Q: The target is an HTH cro/C1-type domain-containing protein from Mycobacteroides.

Target sequence: MMSAMSTLYSVPNETLSQTVARRIRGLLGEKRISQAKFAKMLETNTASMSRRLSGEYPIDLAEVEKYAAALGVSPMRLLTGRPDGSGPDGPDVRPKGFEPLTF

Starting minibinder: SSESLEELVRRLAREALRAYRAAGVENPNIRDLHRMFRAFLERVRRAGIDDPELQAIVERTFDLFVEVTLVFAEEQREAERQ

A: Every structure and effect described here comes from a computed prediction of the interface, not from measurement.

Q: With the starting binder as the template, what do the mutations R21L and V71L do?

A: Neither R21 in helix 1 nor V71 in helix 3 has a stable contact with the target. Predicted binding is essentially unchanged, so the template stays. L21 still finds no partner and L71 only grazes target P95, probably too little to matter.

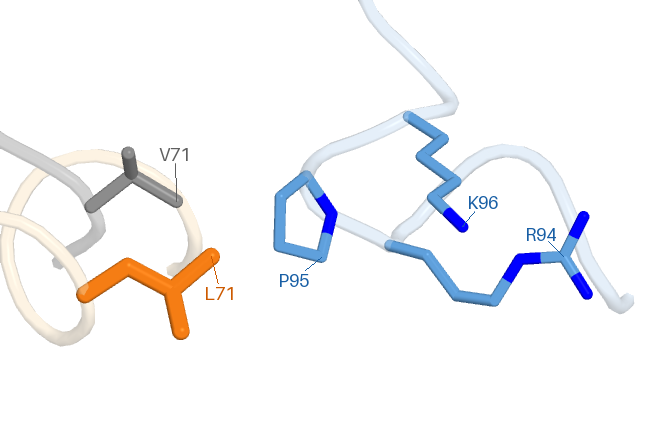
V71L near target R94, P95 and K96, with the old side chain gray, the new one orange and target residues blue. Only one of the repeated predictions is pictured each time, with dashes for its possible hydrogen bonds; the description keeps to bonds found in a majority of the models.

Q: What about I30W with D63L?

A: I30, in helix 2, sits against target L16, S17, I59, L61 and L79. D63, in helix 3, touches target T80 and forms a salt bridge with target R82. This candidate ranks lower and has no reliable pose. Tryptophan may crowd a largely hydrophobic patch, and leucine cannot keep the salt bridge, so either could be responsible.

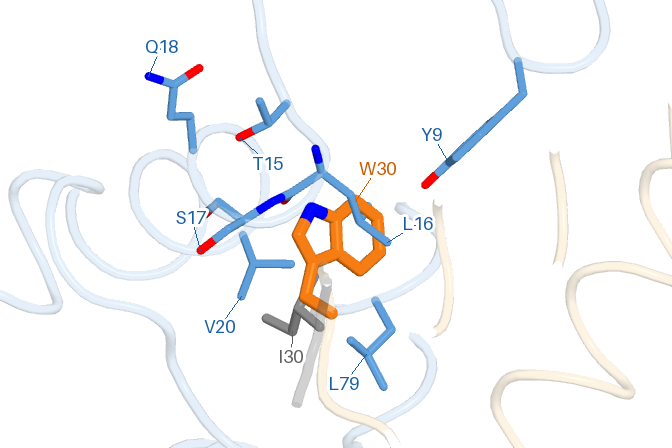
I30W laid onto the template's pose, near target L16, S17, V20 and L79.

Q: And D63R with L70A?

A: D63 pairs with target R82, while L70, further along helix 3, lies against target P75, M76 and L79. The predicted effect is negative, and the binder's placement is uncertain. Arginine may repel target R82, and alanine would cover less hydrophobic surface.

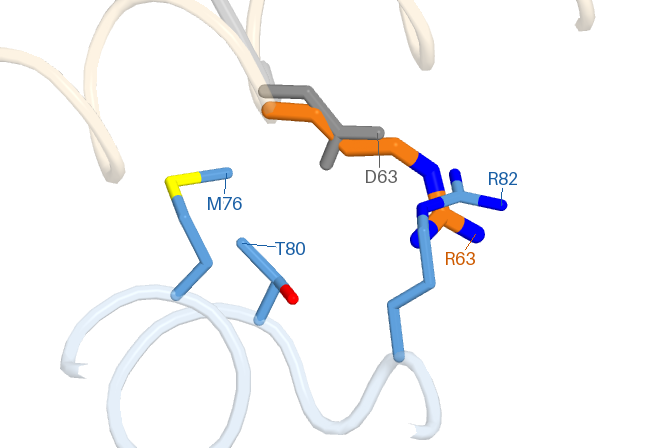
D63R laid onto the template's pose, beside target M76, T80 and R82.

Q: How do R18L and A73W fare?

A: R18 in helix 1 rests on target F103, and A73 in helix 3 just brushes target L61. Together the mutations are predicted to impair binding. No dependable pose emerges, so a lost contact or crowding by tryptophan is only a guess.

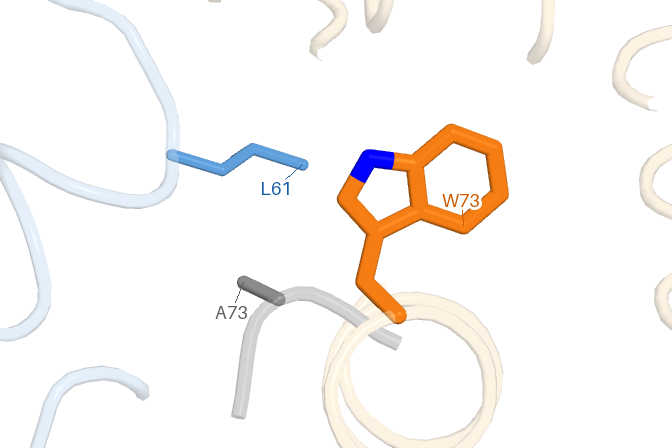
A73W beside target L61.

Q: What happens with R38K and E74R?

A: Neither R38 in helix 2 nor E74 in helix 3 consistently touches the target. The candidate is predicted to bind more tightly and becomes the template. K38 remains free, but R74 forms a salt bridge with target E65. The binder shifts, and its R14 leaves target F103. Swapping a negative charge for a positive one near a glutamate is the likeliest explanation, though neither mutation is tested alone.

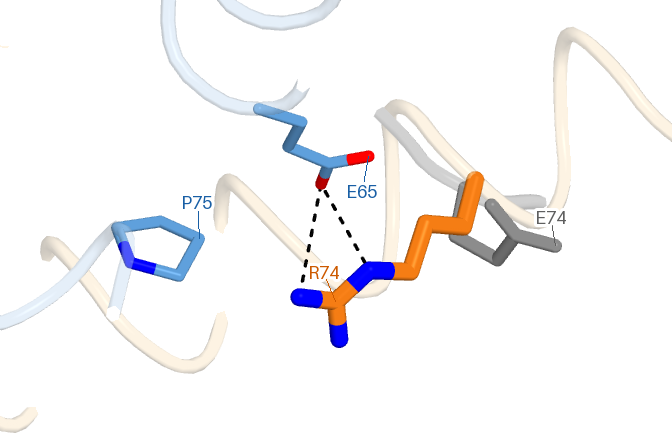
E74R with target E65 and P75.

Q: What does I30R do on this template?

A: Here I30 nestles among target L16, S17, V20, I59, V64 and L79, and its backbone hydrogen-bonds to that of target I59. The candidate ranks far lower, with no trustworthy pose. Burying a long, charged side chain in such nonpolar surroundings is probably costly.

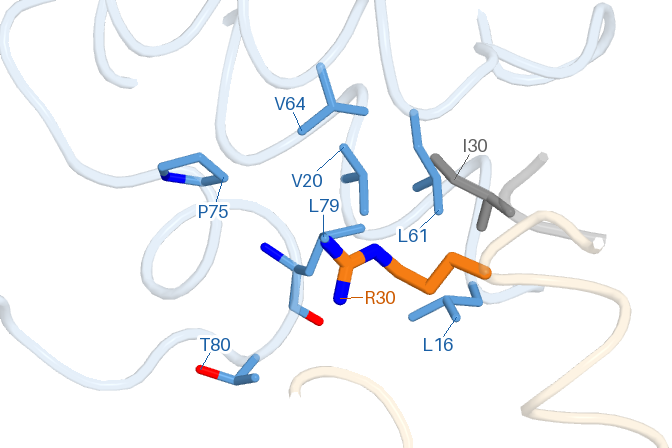
I30R laid onto the template's pose, among target L16, V20, L61, V64 and L79.

Q: And I30F?

A: It replaces the same isoleucine in that hydrophobic pocket. The predicted effect is strongly negative, and the new contacts cannot be assigned. Since phenylalanine is also nonpolar, the pocket appears to restrict size or shape too.

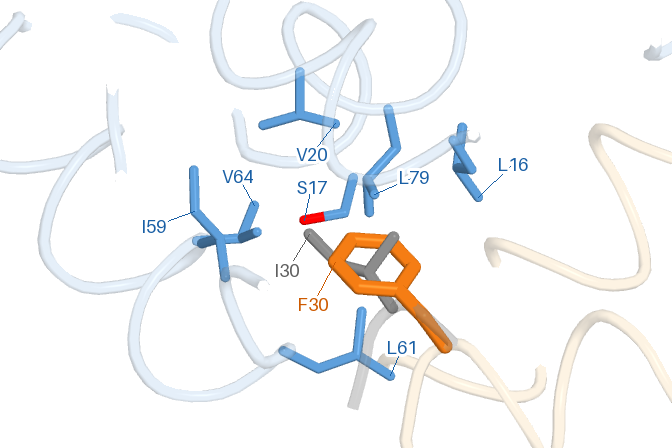
I30F among target L16, V20, I59, V64 and L79.

Q: What about A39G with L64R?

A: A39 in helix 2 and L64 in helix 3 have no lasting target contact in this template. The pair is predicted to improve binding greatly and is carried forward. G39 stays out of contact, while R64 lies against target F103. In the shifted pose, binder R10, A13 and R14 also meet that ring. Enclosing an exposed aromatic group, which arginine can stack against, may explain the gain, although a contribution from glycine cannot be excluded.

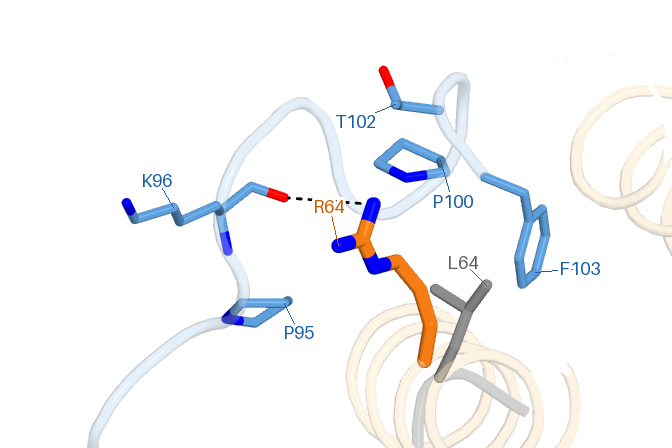
L64R near target P100, T102 and F103.

Q: How about A13I and F72L?

A: A13, in helix 1, now touches target F103, whereas F72 in helix 3 has no regular target partner. This candidate is predicted to bind far more weakly. Neither new residue engages the target. The binder moves, its N27 reaching target D60 while its R10, R14 and L17 all lose target F103. Isoleucine may be too bulky beside the ring, or F72L may disturb the binder's own packing.

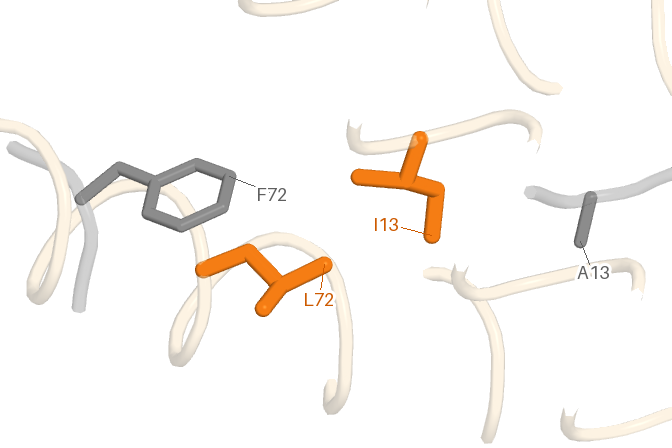
A13I and F72L, with the old binder laid onto the new pose and no target residue close enough to draw.

Q: What do R64L and L70A do together?

A: R64 contacts target F103, and L70 contacts target E65, P75 and L79. The mutations are predicted to impair binding severely, leaving no convincing pose. Both candidates containing L70A rank lower, which suggests that the leucine matters, but each carries another mutation.

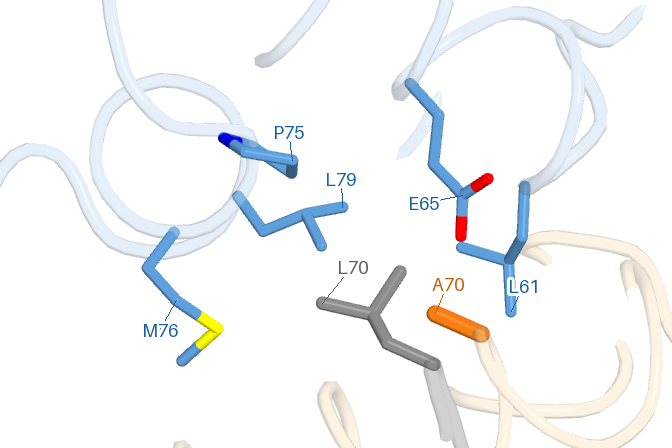
L70A near target E65, P75, M76 and L79.

Q: And I30F combined with R77E?

A: I30 occupies the hydrophobic pocket, while R77 in helix 3 touches target A62 and forms a salt bridge with target E65. The candidate ranks far lower and cannot be placed reliably. I30F alone is already strongly unfavorable on an earlier template, and glutamate facing target E65 may add repulsion.

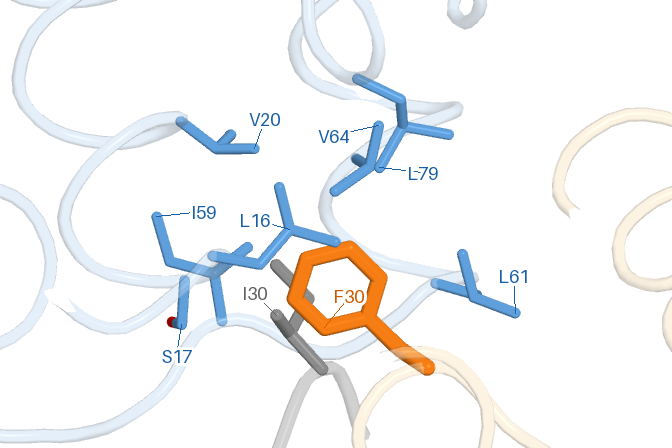
I30F surrounded by target L16, S17, V20, I59 and L79.

Q: What is the effect of N29Q?

A: N29, in the loop before helix 2, leans on target P58. The predicted effect is negative. Q29 only skims target D60 and L61, and the pose changes: binder P28 loses its packing and backbone hydrogen bond with target L61, and binder R64 approaches the like-charged target R94. The longer side chain may unsettle the loop, outweighing new contacts such as binder R64 with target L101.

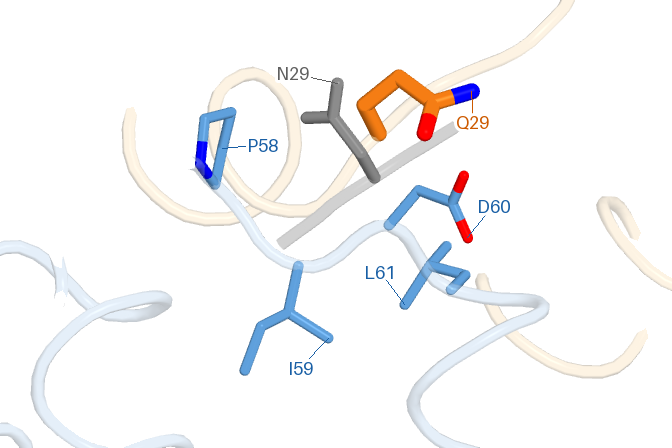
N29Q beside target P58, I59, D60 and L61.

Q: What about F37M with F72A?

A: F37 in helix 2 presses on target L8, and F72 makes no stable target contact. The candidate is predicted to bind more weakly. M37 hardly reaches target L8, binder R10 and A13 slip off target F103, and binder P28 loses its backbone bond. Removing either aromatic ring could loosen the packing that positions the helices.

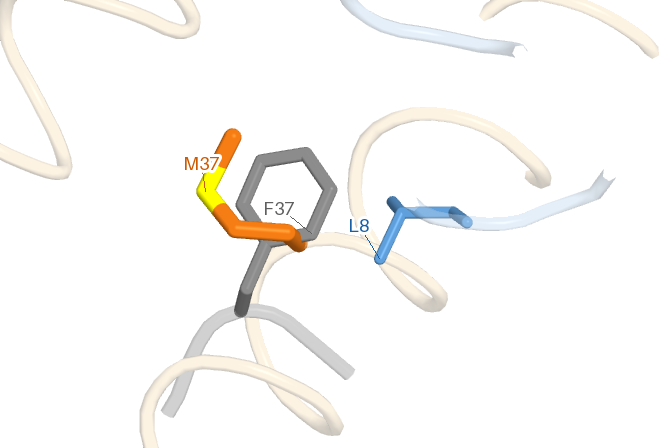
F37M next to target L8.

Q: How does I30V fare?

A: I30 still contacts target L16, S17, V20, I59, V64 and L79. This candidate ranks higher and becomes the template. V30 keeps only target L16 and I59, including the backbone bond, and binder T61 leaves target F103 as the pose adjusts. The contacts alone do not explain the gain. A smaller branched side chain may simply seat more easily, consistent with the poor showing of larger ones.

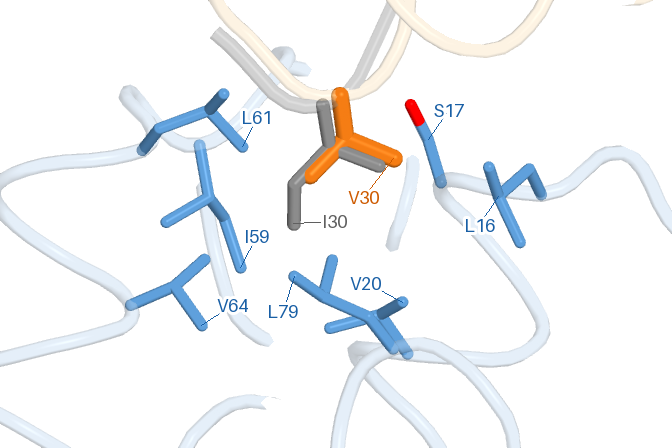
V30 replacing I30 among target L16, V20, I59, V64 and L79.

Q: And L41V with R77L?

A: L41 in helix 2 touches target M5, and R77 meets target A62 and pairs with target E65. Predicted binding is much weaker. V41 falls short of the target, while L77 keeps target A62 but cannot form the salt bridge. The binder shifts, and its F62 loses target L16. These losses presumably outweigh new contacts with target P95 and M76, but the two mutations cannot be separated.

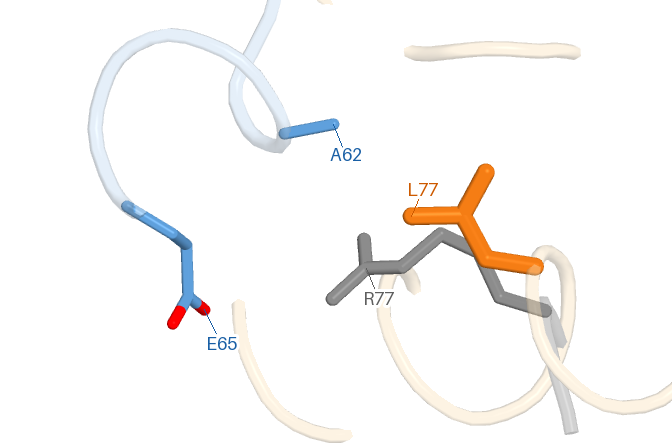
R77L with target A62 and E65.

Q: What happens with N29Q and V58L?

A: N29 rests on target P58, and V58 in helix 3 has no consistent target contact. The predicted effect is neutral, so the template stays. Q29 lies along target P58, I59 and D60, and L58 reaches target M5, yet the added contacts bring no clear benefit. V58L might offset a cost of N29Q, or this template might tolerate glutamine better.

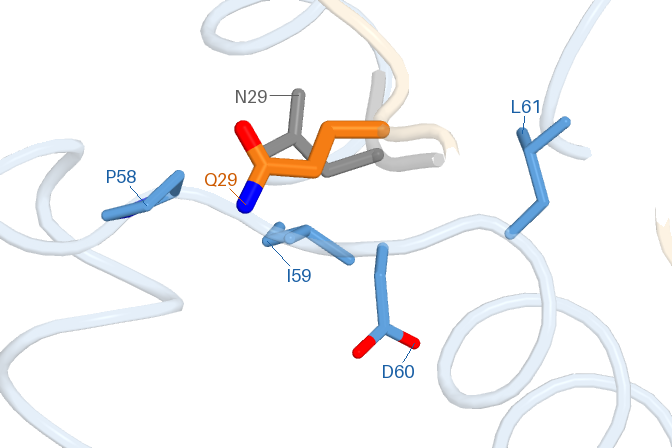
N29Q alongside target P58, I59, D60 and L61.

Q: Which design ranks highest overall?

A: The one carrying I30V, R38K, A39G, L64R and E74R. It is predicted to bind far more tightly than the start, with a confidently modelled interface.

Its sequence: SSESLEELVRRLAREALRAYRAAGVENPNVRDLHRMFKGFLERVRRAGIDDPELQAIVERTFDRFVEVTLVFAREQREAERQ

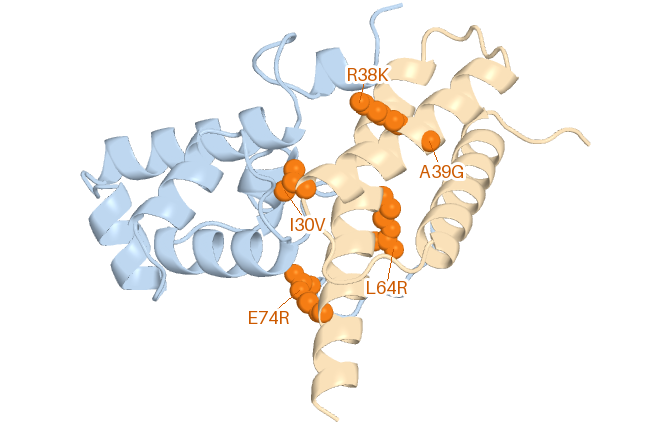
The final complex, with the target pale blue, the binder pale orange and side chains that differ from the start as orange spheres.

Q: What does this target want from a binder?

A: The predictions favor a compact, branched hydrophobic residue at binder position 30, with valine ahead of isoleucine, and backbone hydrogen bonds from binder P28 and V30 to target L61 and I59. They favor enclosing target F103 with binder A13, R14, L17, R64 and F65. Charges are complementary, with binder R74 and R77 facing target E65 and binder D63 facing target R82. Sizable hydrophobic residues complete the interface: binder F37 and L41 on target L8 and M5, and binder L70 on target P75 and L79.

The clearest things to avoid are a bulky or charged residue at binder position 30. With less certainty, since the mutations come in pairs, the predictions also disfavor enlarging binder A13, trimming those hydrophobic side chains or breaking the salt bridges.